An arginine on a loop just ahead of a short strand stood out in the site that an antibody Fv was designed to cover on the prophage CP4-57 regulatory protein (AlpA) from Bradyrhizobium. Every structure and effect described here came from computer prediction, and none was confirmed by experiment.

Target: MKSAKFLGFSELRGRGIPLGRRQLDRLEAAGKFPRRVHISERRVGWVAEEIEAHVADKVANRCARIGST

Starting Fv: VH: EVQLVESGGGLVQPGGSLRLSCVASGLTSSSNHMSWVRQAPGKGLEWVSAIYGRGSYTYYSDSVKGRFTISRDSSMNTLYLQMDSLRVEDTAVYFCARDDRRDGSRSYSPLGDFAYWGQGTLVTVSS VL: QSVVTQPPSVSAAPGQKVTISCSGGSFFAGSFYLSWYQQLPGTAPKLLIYDRKKRPSGIPDRFSGSKSGTSATLDITGLQTGDEADYYCGTPDISLLSYVFGGGTKLTVL

Numbering runs sequentially along each chain. Antibody residues are marked VH or VL, and unmarked residues belong to the target.

In the starting model, that arginine, R35, met VH H33, VH D99 and VH Y108. CDR-H3 ran along the strand from R36 to H38, CDR-H2 faced the helix bearing E50 and A53, and the light chain covered H38, E41 and F6. Each mutant was compared with the parent sequence, the best design up to that point.

The first mutant, VH S105→G, changed a CDR-H3 serine that had no steady contact with the target. Predicted affinity was essentially unchanged, and the swap was not kept. The glycine also stayed clear of the target, and the loss of a backbone hydrogen bond between VH Y108 and R36 carried no evident cost.

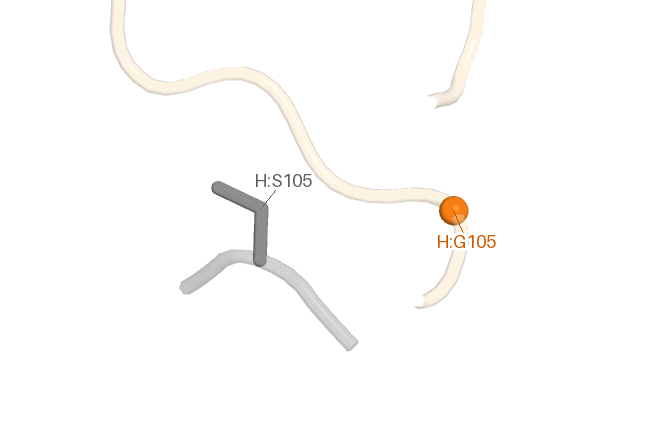
VH S105→G, with the old binder overlaid on the new pose and no target residue near enough to draw; close-ups show old side chains in gray, new ones in orange and target residues in blue. These views use one predicted model apiece and draw its polar contacts as dashes; a bond that most other predictions lack is treated as absent in the text.

In VH Y57→A/VH D103→L/VL G30→V, the CDR-H2 tyrosine had packed on E49, the CDR-H3 aspartate had grazed A29, and the CDR-L1 glycine had grazed I39 and S40. Computed binding went up, and this mutant became the parent sequence. VH A57 lay against both E49 and E50, while the other new residues made no steady contact. VH S107 also settled against R36 and V37. A smaller residue may have fitted the helix better, but no swap was tested separately.

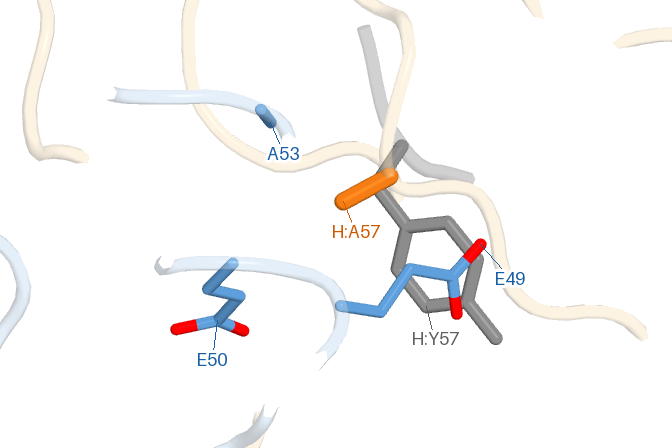
VH Y57→A beside E49, E50 and A53.

VH G104→D added a charge at a CDR-H3 position with no lasting target contact. Computed binding held level, and the parent sequence stayed. The aspartate found no partner, and VH S107 let go of the strand, suggesting that this serine's contacts mattered little.

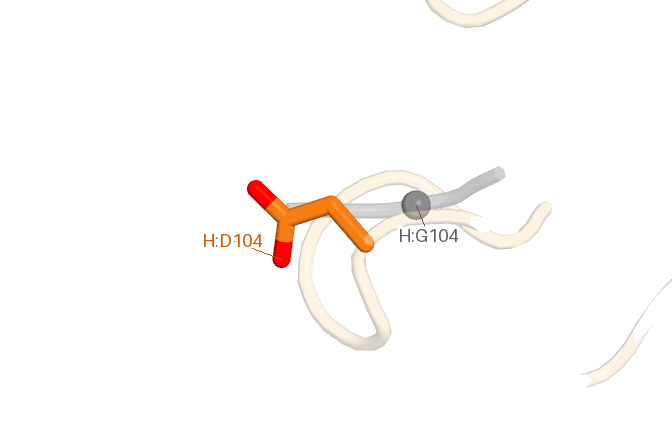
VH G104→D, with no target residue within drawing range.

VH R54→I/VH S109→R/VL S95→D replaced a CDR-H2 arginine resting on D57, a CDR-H3 serine brushing V37 and a CDR-L3 serine with no steady partner. Predicted affinity fell. VH R109 packed on R35 and V37 and formed a salt bridge with E50, but VH I54 and VL D95 did not engage the target, and VH S31 lost its hydrogen bond to G31. Removing a positive charge near D57, or adding one beside R35, may have outweighed the new bridge.

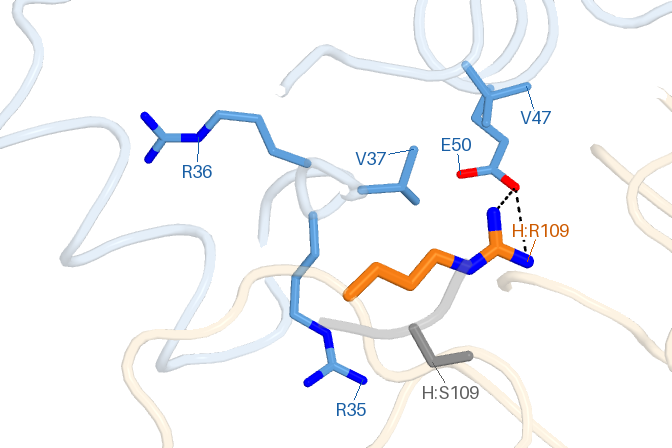
VH S109→R near R35, R36, V37, V47 and E50, with the old binder overlaid on the new pose.

VH S107→G/VL F32→L/VL Y33→W altered residues surrounding H38. The serine had hydrogen-bonded to it and packed on R36 and V37. In CDR-L1, the phenylalanine had lain on H38 and E41, and the tyrosine had packed on H38 and bonded to its backbone. The combination was predicted to impair binding. The glycine only skimmed the strand, the leucine kept H38 but not E41, and the tryptophan packed on V37 and H38 without the hydrogen bond. Salt bridges to R35 and E41 also disappeared, so the loss of polar contacts was a plausible cause.

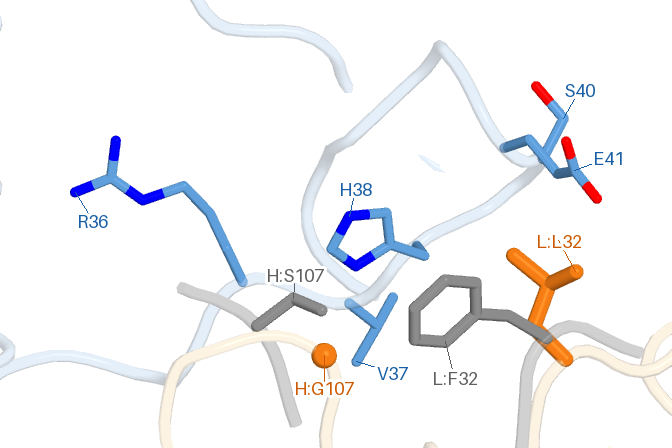
VH S107→G/VL F32→L beside R36, V37, H38, S40 and E41.

VL F32→I exchanged only the ring that lay on H38 and E41. Predicted affinity rose, and the swap entered the parent sequence. Isoleucine kept both partners, while VL V30 gained packing on S40, VH Y52 on A53 and VH Y59 on E50. A compact, branched side chain may have let the Fv seat more closely.

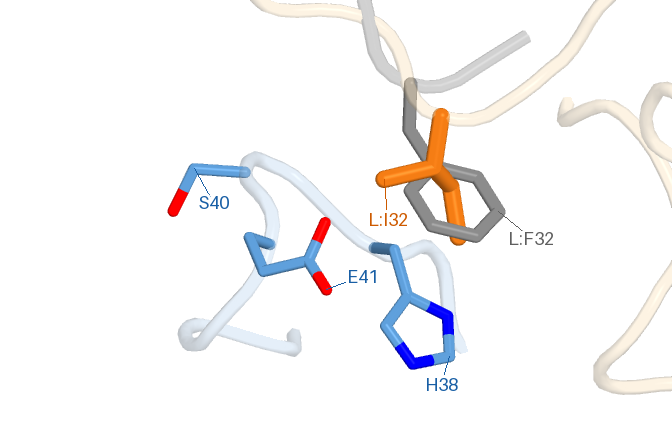
VL F32→I against H38, S40 and E41.

VH G55→L placed a side chain on a CDR-H2 glycine that had not engaged the target. It made no clear difference to computed binding and was set aside. The leucine reached A56 and D57, but VH Y52 lost A53, so one contact may simply have offset another.

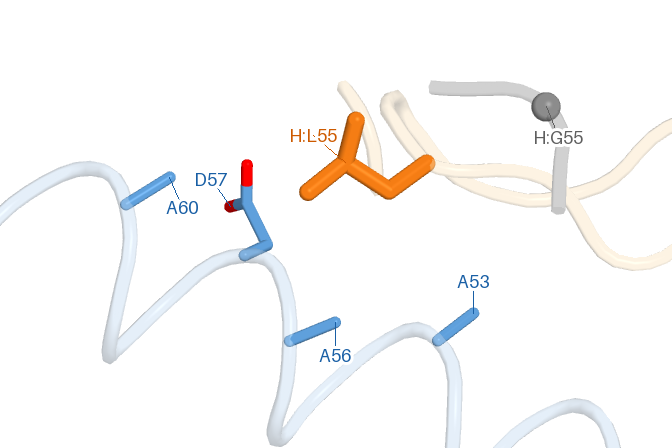
VH G55→L near A53, A56, D57 and A60, with the old binder overlaid on the new pose.

In VH A57→F/VH G104→D/VH S107→I, only the alanine had steady contacts in the parent sequence, with E49 and E50. Computed binding went down sharply. The phenylalanine lay on P34 instead, the aspartate stayed free, and the isoleucine packed on R36, V37, H38 and V44. Hydrogen bonds from VH H33 to E50 and from VH S31 to G31 were lost, which suggested that added bulk had dislodged the heavy chain.

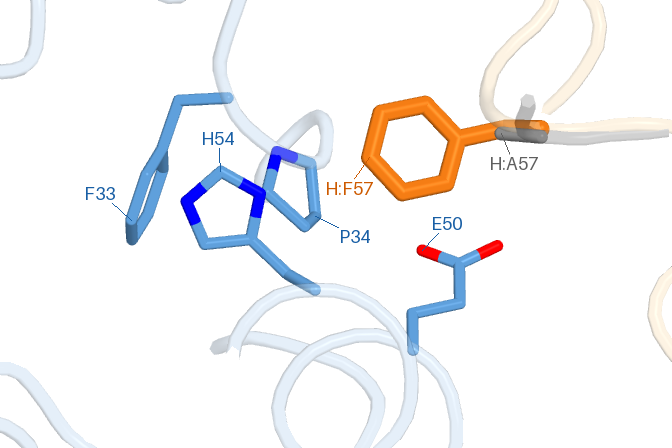
VH A57→F near F33, P34, E50 and H54, with the old binder overlaid on the new pose.

VH A57→F/VH S107→I/VL L96→S combined two of those swaps with a change to a CDR-L3 leucine that had lightly touched K2. Predicted affinity again fell steeply. No reliable pose emerged, so contacts could not explain the result.

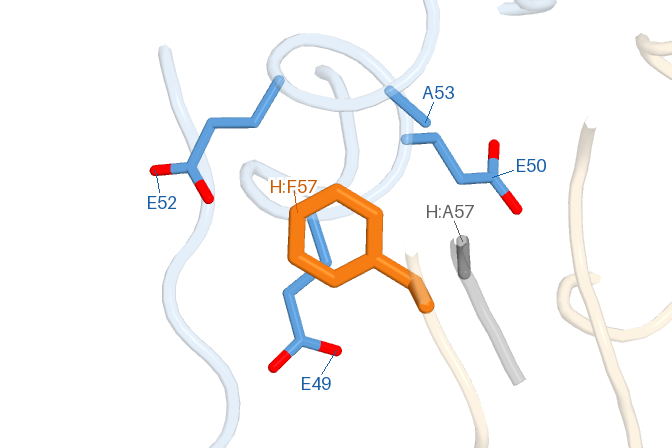
VH A57→F with E49, E50, E52 and A53.

VH A57→F was then made alone, replacing the methyl group that sat on E49 and E50. It was predicted to impair binding severely. The ring rested on A53, while VH Y52 lost P34, VH Y59 lost its packing on E50 and VL L97 lost F6. This swap was therefore sufficient for a large drop in this parent sequence, probably because a bulky, nonpolar ring fitted poorly beside the two glutamates.

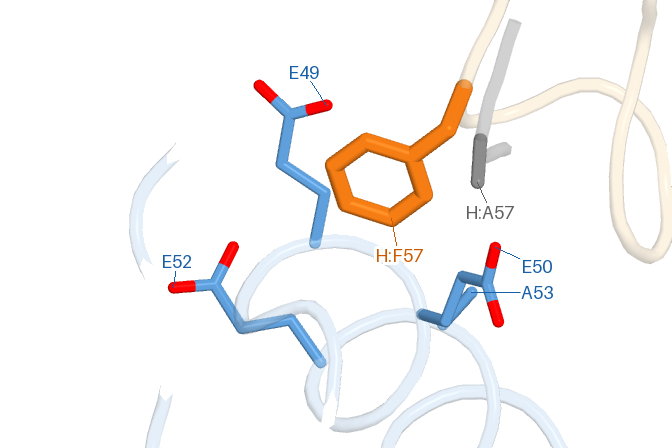
The single swap VH A57→F beside E49, E50, E52 and A53.

VH A57→F/VH G104→D/VL I94→L changed the same alanine, the uninvolved glycine and a CDR-L3 isoleucine that packed on F6, V37 and I39. Computed binding dropped far below that of the parent sequence. The phenylalanine again met A53, the leucine retained only I39, and VH R106 lost its salt bridge with D25. Leucine appeared to fill the hydrophobic patch less well, although the phenylalanine alone could have accounted for the decline.

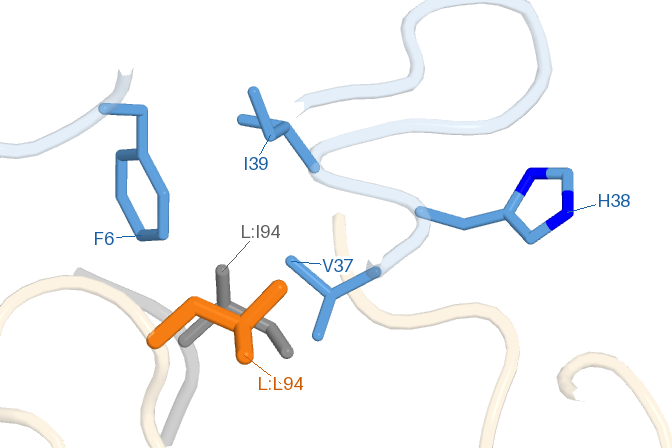
VL I94→L beside F6, V37, H38 and I39.

VH Y52→R/VH G55→L/VH A57→F concentrated its changes in CDR-H2, where the tyrosine had packed on P34, E50 and A53, the glycine had been free, and the alanine had touched E49 and E50. Predicted affinity rose, and all three swaps passed into the parent sequence. The pose shifted. VH R52 formed a salt bridge with E50 and a hydrogen bond to the R35 backbone, VH L55 packed on F33 and P34, and VH F57 packed on P34 and E50. VH Y108 also spread along the strand. On their own, the leucine had been neutral and the phenylalanine very costly, so the arginine may have anchored a placement that suited both. It was never introduced alone, however.

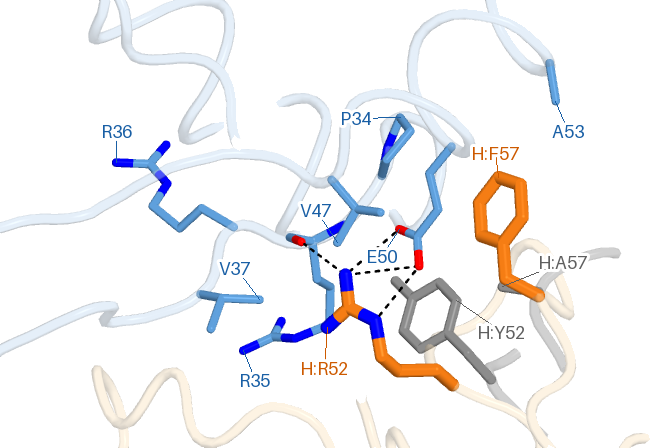
VH Y52→R/VH A57→F among P34, R35, R36, V37, V47, E50 and A53, with the old binder overlaid on the new pose.

VL V30→I enlarged a CDR-L1 residue in only glancing contact with I39. Predicted affinity hardly moved, and valine was retained. Isoleucine touched I39 just as lightly, as might be expected at the rim of an interface.

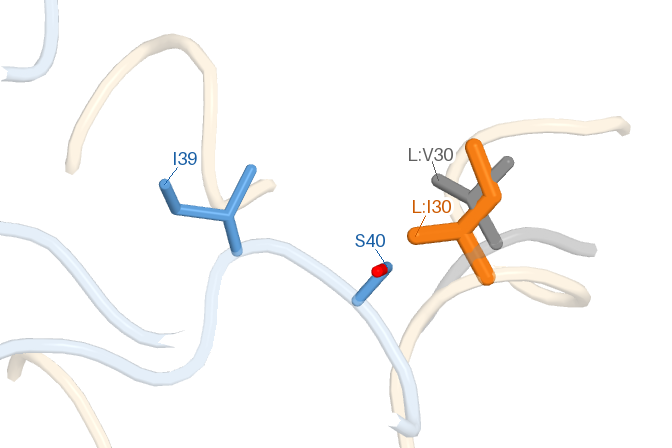
VL V30→I near I39 and S40.

VL Y33→G removed the ring that packed on H38. Computed binding went down. Glycine made no steady contact, and VH D62 came away from M1. New packing by VH F57 on A53 and VL I94 on V37 apparently could not make up for the uncovered histidine.

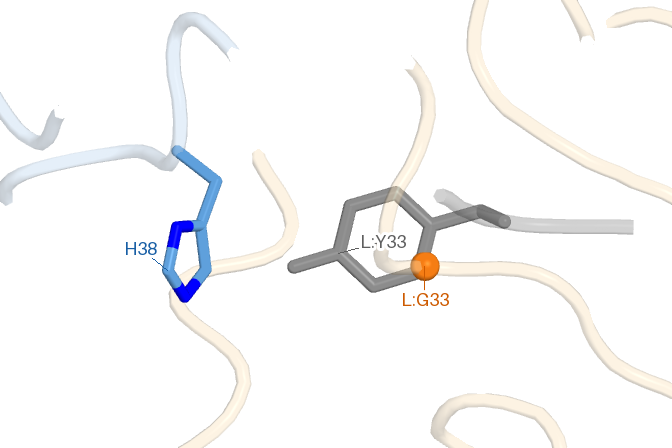
VL Y33→G beside H38.

VH R52→A/VH R101→Y/VL S98→P replaced the arginine linking E50 to the R35 backbone, a CDR-H3 arginine grazing A29 and a CDR-L3 serine without steady contacts. Predicted affinity fell drastically, and the mutant yielded no dependable pose. Loss of the VH R52 anchor was the simplest explanation, though the tyrosine or the backbone-constraining proline could have contributed.

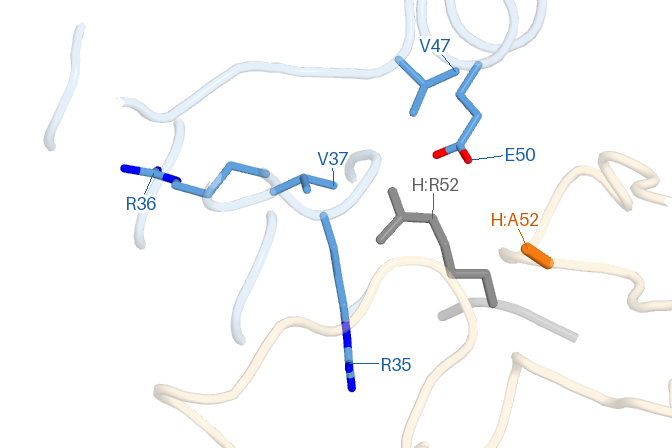
VH R52→A with R35, R36, V37, V47 and E50.

VL Y33→K substituted a flexible, charged chain for the ring on H38. This swap was predicted to impair binding. Lysine still packed on H38, and CDR-L3 gained contacts with V37 and F6, so the contacts did not explain the decline. Taken with the glycine result, it suggested that the histidine favored the flat face of tyrosine.

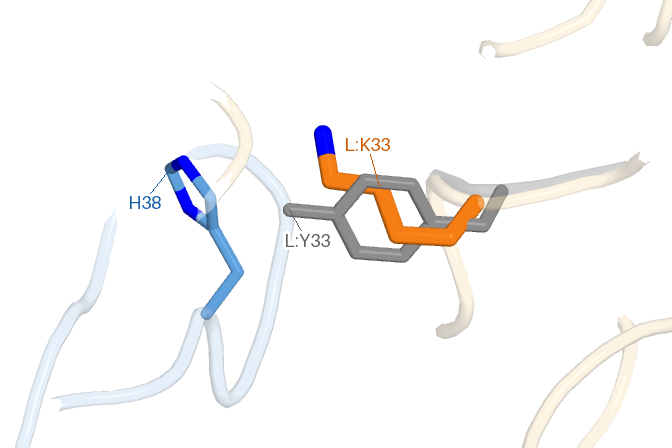
VL Y33→K against H38.

In VH Y108→F/VL I32→V/VL S95→N, the tyrosine had packed along R35 to H38 and formed a backbone hydrogen bond with H38, the isoleucine had lain on H38 and E41, and the serine had bonded to A4 through its backbone. Computed binding went down. The valine and asparagine preserved those contacts, and the valine added S40, but the phenylalanine kept only R35. VH L55 also left F33 and P34 for D57. A looser hold on the strand was a likely cause, although the missing hydroxyl was not tested alone.

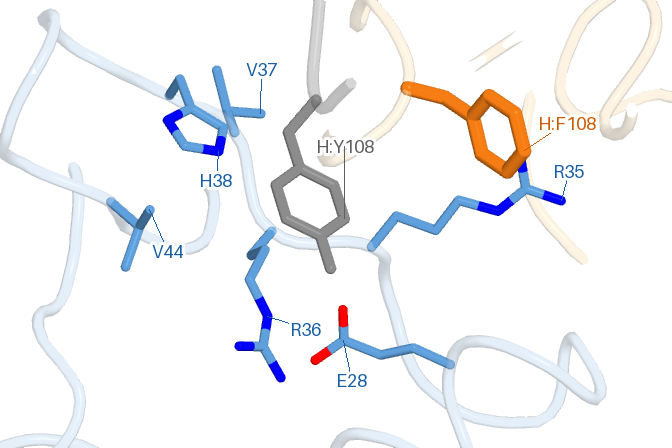
VH Y108→F near E28, R35, R36, V37, H38 and V44.

The best design overall was the parent sequence established by VH Y52→R/VH G55→L/VH A57→F. Relative to the start, it carried VH Y52→R/VH G55→L/VH Y57→F/VH D103→L/VL G30→V/VL F32→I. Its predicted binding was far stronger than that of the starting Fv, with moderate confidence in the modelled interface.

Best design: VH: EVQLVESGGGLVQPGGSLRLSCVASGLTSSSNHMSWVRQAPGKGLEWVSAIRGRLSFTYYSDSVKGRFTISRDSSMNTLYLQMDSLRVEDTAVYFCARDDRRLGSRSYSPLGDFAYWGQGTLVTVSS VL: QSVVTQPPSVSAAPGQKVTISCSGGSFFAVSIYLSWYQQLPGTAPKLLIYDRKKRPSGIPDRFSGSKSGTSATLDITGLQTGDEADYYCGTPDISLLSYVFGGGTKLTVL

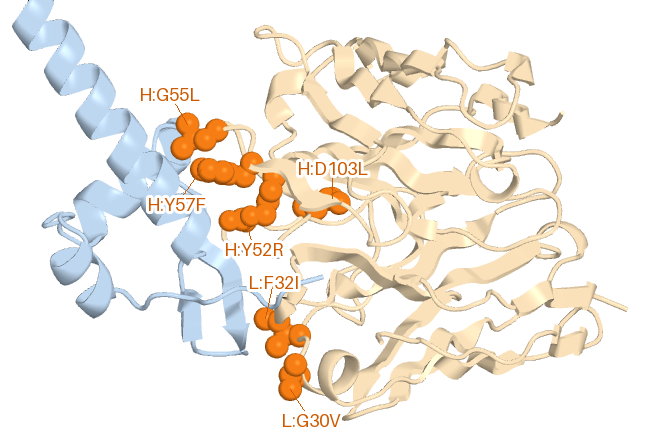
The whole final complex, with the target in pale blue, the binder in pale orange and side chains that differ from the start as orange spheres.

For this target, the predictions favored an arginine at VH 52 joining E50 to the R35 backbone, flanked by hydrophobic VH L55 and VH F57 over F33 and P34. Along the strand, they favored VH Y108 lying from R35 to H38, with tyrosine at VL 33 and isoleucine at VL 32 against H38. The best model also retained VL I94 on F6 and I39 and a salt bridge from VH R106 to D25, although neither was probed in isolation. Swaps at VH 104, VH 105 and VL 30, when made singly, changed little. The predictions argued against replacing VL Y33 with glycine or lysine, against combinations that removed VH R52 or VH Y108, and against phenylalanine at VH 57 without the accompanying CDR-H2 swaps.